Side-chain edits in a minibinder against an ArsR-type domain

The target is an ArsR-type helix-turn-helix domain-containing protein from Candidatus Nomurabacteria. Its site is mostly helical, mixing nonpolar side chains with lysines and short stretches of loop.

Target sequence: MYMIKNKKKDYIAILAKRLYLVGDAHRIKIICCIMKHKKVCVSDIVKDLGSNIAIVSHHLQVLAKEGILVSDREGKKISYKLNKNNFTTDLKRLICKYK

Starting binder, 78 residues: SIKFNFSKEDREELRSDFKAIIKALRELIKSNGSDEAEEAVDSLESAFESAVEAGNEDAFSFFFQALALAIQLLKKNS

Modelled complex:
């Protein structure tokens, strides 16, 4: 597991915060939607989950701030995709297994 | 609610990944461990098995909360 190999205290603090953020059922559902579609705009996530746009937008911003997601602005649309790092690499192995 | 569709092969892979998580956590505990950190790591196996069996966002949210706690306890002992 890549996320646990780094033993520096500041990295461990970042890891704990990221694990706390993904310890939320709504945020897991959002992440799974993004993993399924590779890159999604906010409105597509709202449609897929049947959730409130303000709530979904807040979760996306929190996840992006902590390096789990990255946003991409293309004109009027903001889209999100999974970031690429040790944490997200391991996260993909643990959740959102679809057939 | 989302159902994660784990095949038999997926479950074996997940258990292998979990063993790697536990090994890495116990290595971190060797340098800074406490009784609370050891207990948190010991309880993770049940949380993991429950998450794999249920295969949904609620069960995995609980597992990640338990894992976050174990990591935070390692931080407190430095």
């Amino acid at each position: 597991m890549y996320m646990i190999k780094n033993k520096k205290k500041d990295y461990i603090a970042i890891l704990a915060k990221r694990l706390y953020l993904v310890g939320d059922a709504h945020r897991i559902k959002i992440i799974c939607c993004i993993m399924k579609h590779k890159k999604v705009c906010v409105s597509d996530i709202v449609k897929d989950l049947g959730s409130n746009i303000a709530i979904v937008s807040h979760h996306l911003q929190v996840l992006a701030k902590e390096g789990i997601l990255v946003s991409d602005r293309e004109g009027k649309k903001i889209s999100y995709k999974l970031n690429k790092n040790n944490f997200t690499t391991d996260l993909k192995r643990l959740i959102c297994k679809y057939k | 609610s989302i159902k994660f569709n784990f095949s038999k092969e997926d479950r074996e892979e997940l258990r292998s990944d979990f063993k790697a998580i536990i090994k890495a956590l116990r290595e971190l505990i060797k340098s800074n461990g406490s009784d609370e950190a050891e207990e948190a790591v010991d309880s993770l196996e049940s949380a993991f098995e429950s998450a794999v069996e249920a295969g949904n966002e609620d069960a995995f949210s609980f597992f990640f909360q338990a894992l976050a706690l174990a990591i935070q306890l390692l931080k407190k002992n430095s």

The binder meets the target through its N-terminal loop and its first and third helices. All structures and outcomes here come from computation, not experiment. Each candidate carries edits to the binder and is compared with the parent, the best design so far.

With Ile21 to Met and Lys75 to His, the first candidate is predicted to bind more tightly. Met21 keeps the contacts with target Met1 and Ile4, while position 75 moves from target Ala13 to Lys9 and Ile12. Binder Ser61 and Gln72 also gain contacts. Neither edit can be credited alone, and both enter the parent.

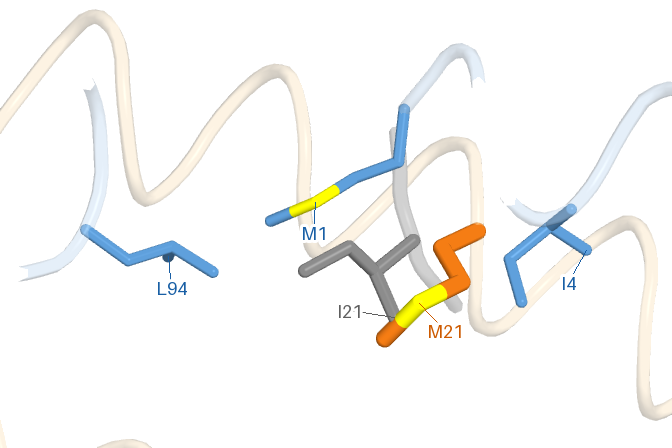
Ile21 to Met beside target Met1, Ile4 and Leu94, with the old side chain gray, the new one orange and target residues blue. Each close-up shows one of several predicted models, with close polar atoms joined by dashes; only those that persist from model to model count as bonds in the text.

Once Asp10 to Glu, Phe18 to Ala and Ala24 to Lys are made, predicted binding is far weaker. The candidate cannot be placed reliably on the target. Of the original residues, only Asp10 even grazes the target, at Lys97, so contacts do not explain the loss.

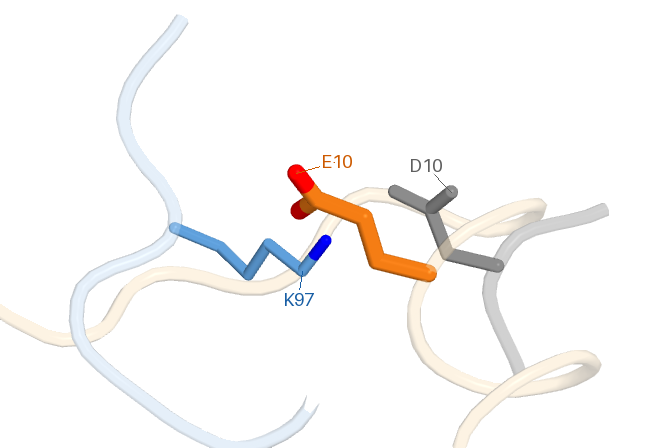
Asp10 to Glu near target Lys97, laid onto the parent's pose.

With Asn5 to Arg and Ser61 to Gly, the modelled grip is much worse. Position 5 loses its backbone hydrogen bond to target Lys97. Ser61 rests against target Gly23, Asp24 and Ala25, whereas glycine only skims that region and may also loosen the helix.

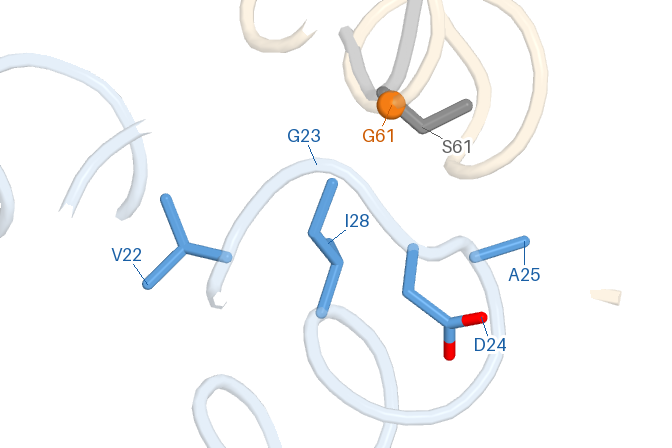
Ser61 to Gly beside target Val22, Gly23, Asp24, Ala25 and Ile28.

The interface after Phe4 to Glu, Asn56 to Leu and Phe60 to Leu is predicted to be more stable. The pose shifts. Position 4 leaves target Cys32, Ile95 and Cys96, and the binder's loop gives up other contacts, including the Asn5 hydrogen bond. In exchange, Leu56 reaches target Lys99, Leu60 trades target Leu94 for Ile28 and Tyr98 while keeping Ile95, and binder Glu13 forms a salt bridge with target Lys97. The leucines may suit the largely nonpolar surface around the target's tail. All three edits are carried forward.

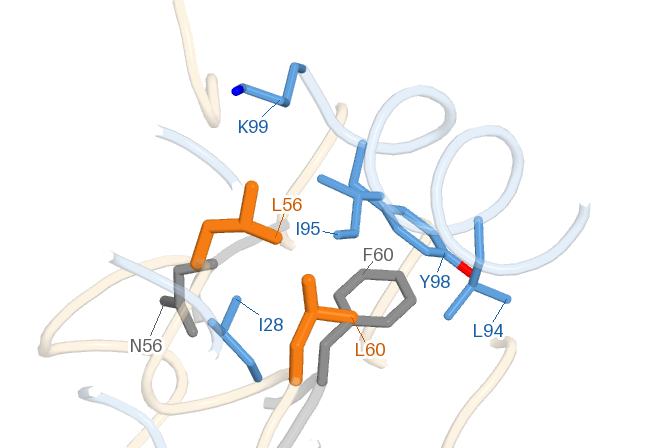
Phe60 to Leu and Asn56 to Leu with target Ile28, Leu94, Ile95, Tyr98 and Lys99.

For predicted binding, Phe6 to Tyr and Glu13 to Asp are neutral, and the parent stays. Either ring at position 6 brushes target Tyr98 and Lys99. The shorter Asp13 still meets Tyr98 but loses the salt bridge to target Lys97, which therefore seems dispensable.

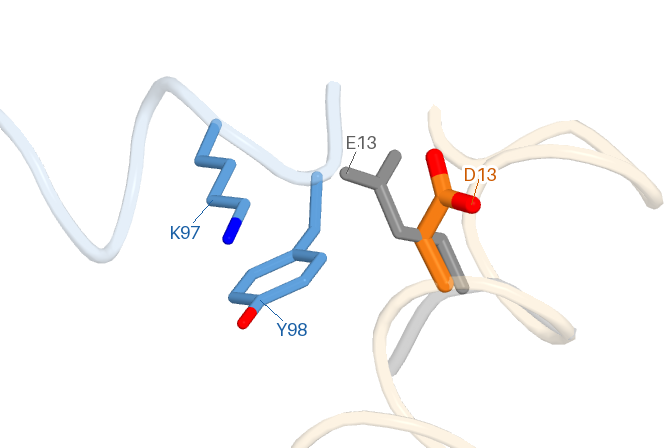
Glu13 to Asp beside target Lys97 and Tyr98.

The computed outlook for Glu13 to Asp with Leu14 to Ala is negative. Both positions still touch target Tyr98, but the Glu13 salt bridge goes again, and binder Phe63 moves from target Leu94 to Tyr98. Since Asp13 was just tolerated, the likelier cause is that alanine offers the tyrosine less nonpolar surface.

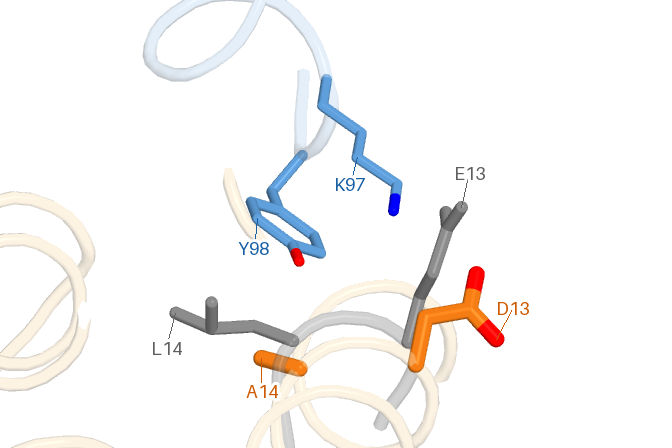
Glu13 to Asp and Leu14 to Ala with target Lys97 and Tyr98.

Leu14 to Tyr and Asp17 to Pro give a binder predicted to bind far more loosely. No dependable complex emerges. In the parent, Asp17 forms a salt bridge with target Lys97 and a hydrogen bond with Tyr98. Proline can supply neither and tends to break helices, while the larger Tyr14 may crowd the site.

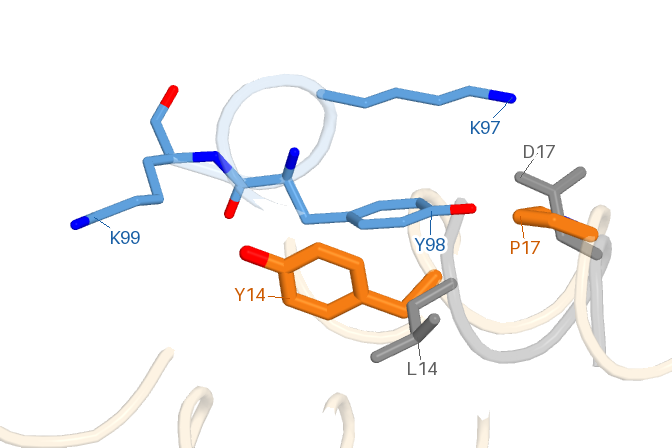
Asp17 to Pro and Leu14 to Tyr near target Lys97, Tyr98 and Lys99, laid onto the parent's pose.

Once Asn32 to Val and Ile71 to Leu are made, predicted binding is tighter. Position 32 stays off the interface. Leu71 keeps target Leu15 and Ala16 and adds Leu19, suggesting that its shape better fits this nonpolar patch. Binder His75 gains a hydrogen bond to the backbone of target Lys9, although binder Leu60 loses target Ile28. Both edits join the parent.

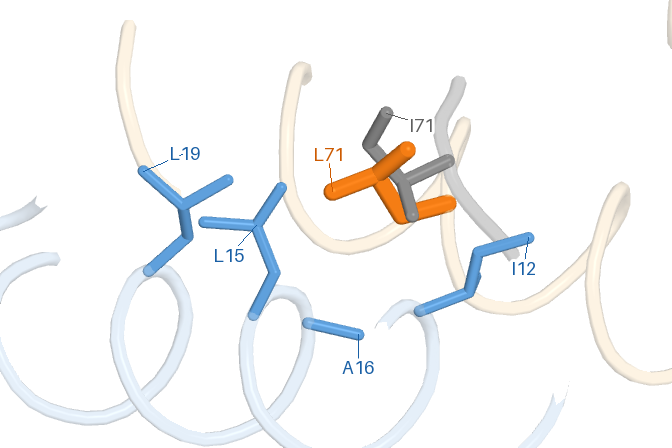
Ile71 to Leu with target Ile12, Leu15, Ala16 and Leu19.

With Asp10 to Glu and Ser61 to Arg, the predicted grip is much worse. Glu10 adds target Lys99 to its Tyr98 contact, but binder Phe6 and Leu60 both lose Tyr98. Arg61 keeps target Gly23 and Asp24, loses Ala25 and forms no salt bridge. It may be too bulky for this close approach.

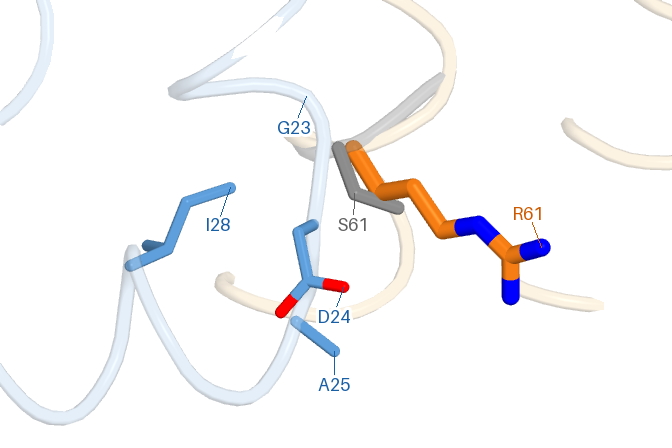
Ser61 to Arg beside target Gly23, Asp24, Ala25 and Ile28.

After Glu4 to Val, Ala24 to Lys and Ser31 to Glu, the modelled interface is about as stable as before, so the parent stays. Only a glancing contact between Glu4 and target Lys99 disappears, and the other two positions do not engage the target.

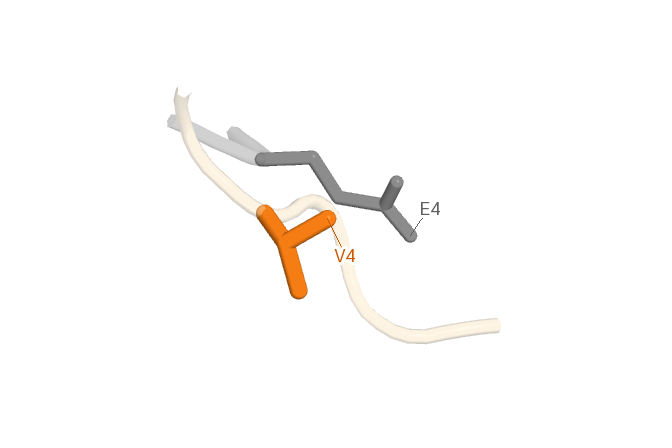
Glu4 to Val, with no target residue close enough to draw.

For predicted binding, Phe62 to Asp and Gln72 to Thr are strongly detrimental. The candidate finds no reliable placement. Phe62 has no lasting target contact and Gln72 only grazes target Ala16 and Tyr20, so contacts explain little. Replacing an aromatic ring with a charge may unsettle the binder's own fold.

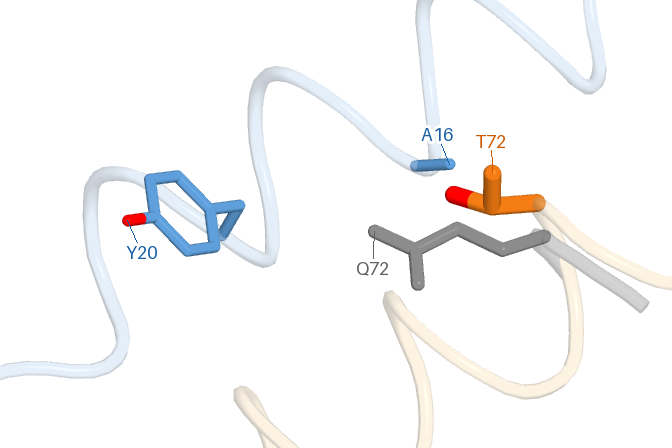
Gln72 to Thr near target Ala16 and Tyr20.

The computed outlook for Glu57 to Asp and Ala68 to Asn is strongly negative. Asp57 keeps target Ile28 and Lys29, but position 68 loses target Tyr20 and retains only Leu19. Binder Leu71 loses target Leu19, and His75 loses its hydrogen bond. A larger, polar residue at 68 may push this end of the helix off the nonpolar surface.

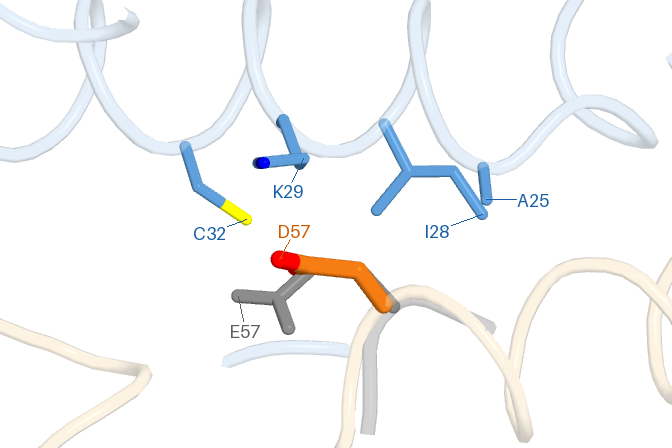
Glu57 to Asp with target Ala25, Ile28, Lys29 and Cys32.

Phe63 to Leu and Ser78 to Asn leave predicted binding much as it is, and neither is kept. Leucine preserves the contact with target Leu94, so a ring seems unnecessary there. Position 78 stays marginal near target Lys9, and binder Leu71 loses target Leu19 without evident cost.

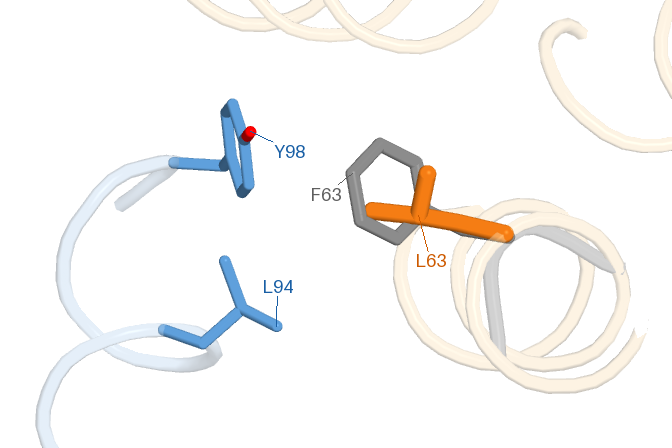
Phe63 to Leu beside target Leu94 and Tyr98.

Once Phe64 to Leu and Gln72 to Met are made, the binder is expected to bind as before, and the parent stays. Position 64 keeps target Val22 and gains Gly23 but loses Ile28, Leu91 and Leu94. Binder Leu67 loses target Leu19, and Met72 only skims target Ala16. The contacts do not explain why these losses cost so little.

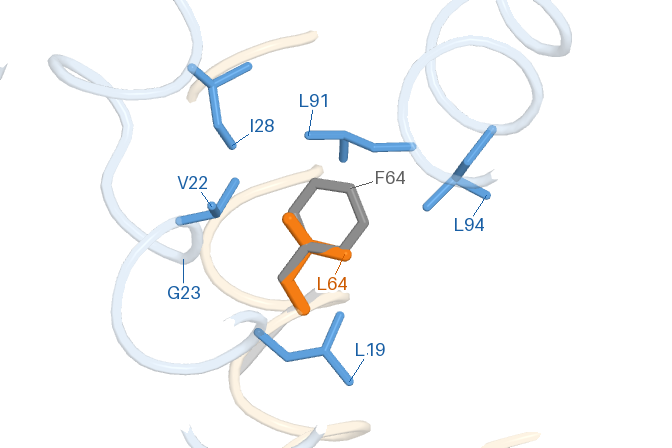
Phe64 to Leu among target Leu19, Val22, Gly23, Ile28, Leu91 and Leu94.

With Glu4 to Val, Asp10 to Glu and Phe18 to Ala, the modelled grip is much worse. Glu10 again reaches target Lys99 while binder Phe6 loses target Tyr98. Val4 was tolerated earlier, which points to the other edits. Glu10 may disturb the fit around the target's tail, or Phe18, which lies off the interface, may support the binder's core.

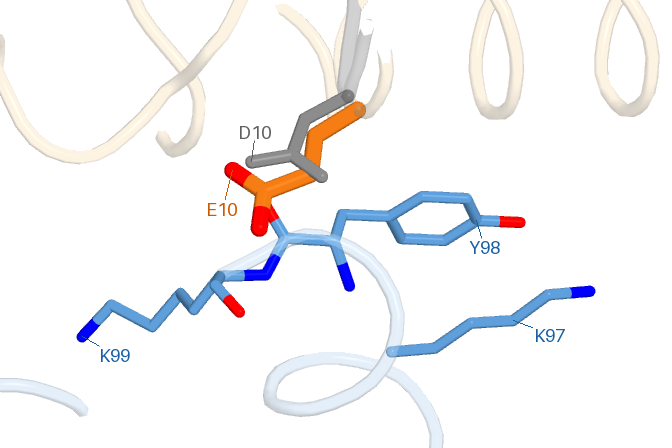
Asp10 to Glu with target Lys97, Tyr98 and Lys99.

The interface after Asp17 to Trp and Leu60 to Phe is predicted to be far less stable. Trp17 loses both the salt bridge to target Lys97 and the hydrogen bond to Tyr98. Phe60 trades target Ile95 for Leu94, and binder Leu14 and Phe63 lose their contacts. The two large rings seem to fit this pose poorly.

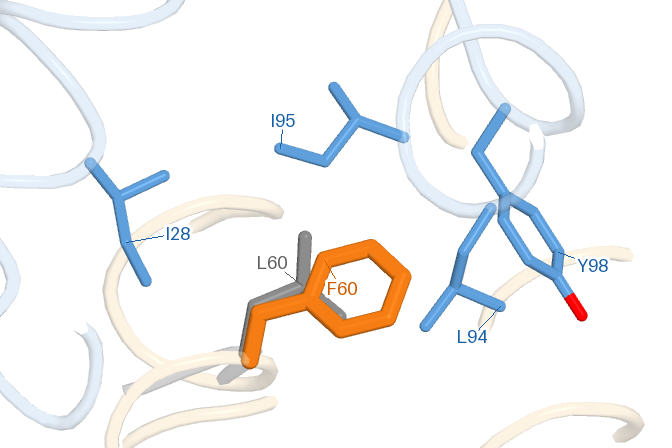
Leu60 to Phe with target Ile28, Leu94, Ile95 and Tyr98.

For predicted binding, Leu14 to Ile and Leu60 to Val are detrimental. Ile14 keeps target Tyr98, but the shorter Val60 exchanges target Ile95 and Tyr98 for Leu94, and binder His75 loses its hydrogen bond. A new salt bridge from binder Asp58 to target Lys29 does not compensate. Both new residues also favor helices less than leucine does.

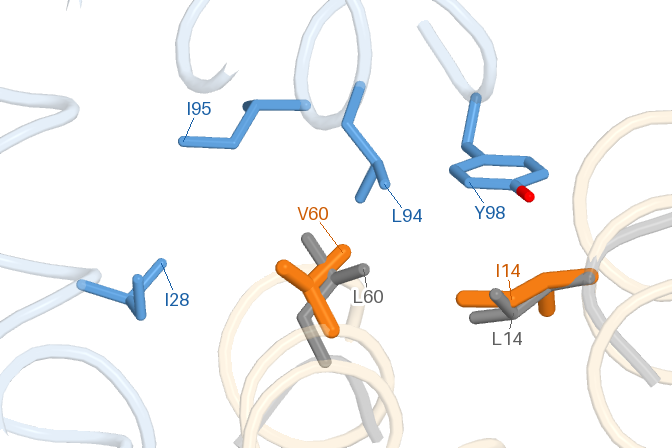
Leu60 to Val and Leu14 to Ile with target Ile28, Leu94, Ile95 and Tyr98.

The computed outlook for Glu57 to Tyr and His75 to Phe is negative. Tyr57 adds target Ala25 and Cys32 to Ile28 and Lys29, but removes a negative charge beside that lysine. Phe75 still touches target Lys9, yet its ring cannot make the hydrogen bond to that backbone. The lost polar interactions may outweigh the added contact.

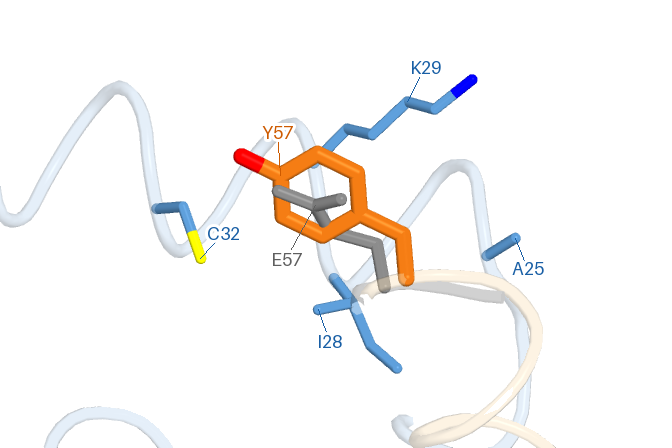
Glu57 to Tyr with target Ala25, Ile28, Lys29 and Cys32.

The best design is the eighth candidate, carrying Glu4, Met21, Val32, Leu56, Leu60, Leu71 and His75. It is predicted to bind far better than the start, with a confidently modelled interface.

Final sequence: SIKENFSKEDREELRSDFKAMIKALRELIKSVGSDEAEEAVDSLESAFESAVEAGLEDALSFFFQALALALQLLHKNS

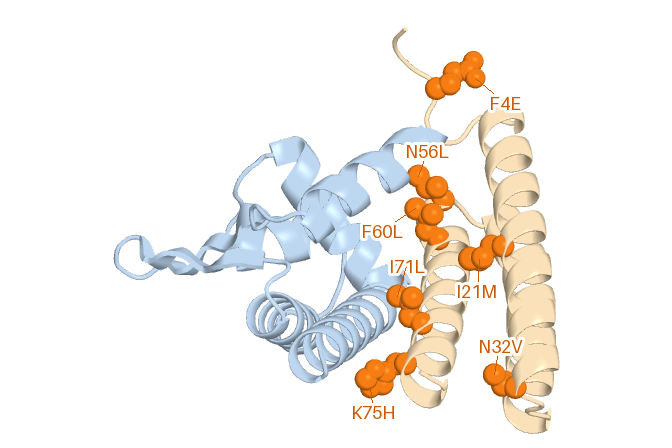
The final complex, with the target pale blue, the binder pale orange and side chains that differ from the start as orange spheres.

The predictions favor a largely nonpolar face on the binder's third helix, although no edit was tested alone. Leucines at 56 and 60 meet the target's tail, and leucine at 71 covers target Leu15, Ala16 and Leu19, beside binder Leu67. Positions 63 and 64 accept phenylalanine or leucine. Small residues appear to suit the close approaches, with Ser61 against target Gly23 to Ala25 and Ala68 against target Leu19 and Tyr20.

Polar contacts border this face. Binder Gln65 and His75 hydrogen bond to the backbones of target Gly23 and Lys9, and binder Glu57 lies beside target Lys29. On the first helix, the favored residues are Asp10 and Leu14 against target Tyr98, and Asp17 engaging both Tyr98 and Lys97. The predictions argue against glutamate at 10, proline or tryptophan at 17, valine or phenylalanine at 60, glycine or arginine at 61 and asparagine at 68. They also favor keeping binder Phe18 and Phe62, though neither holds a lasting contact with the target.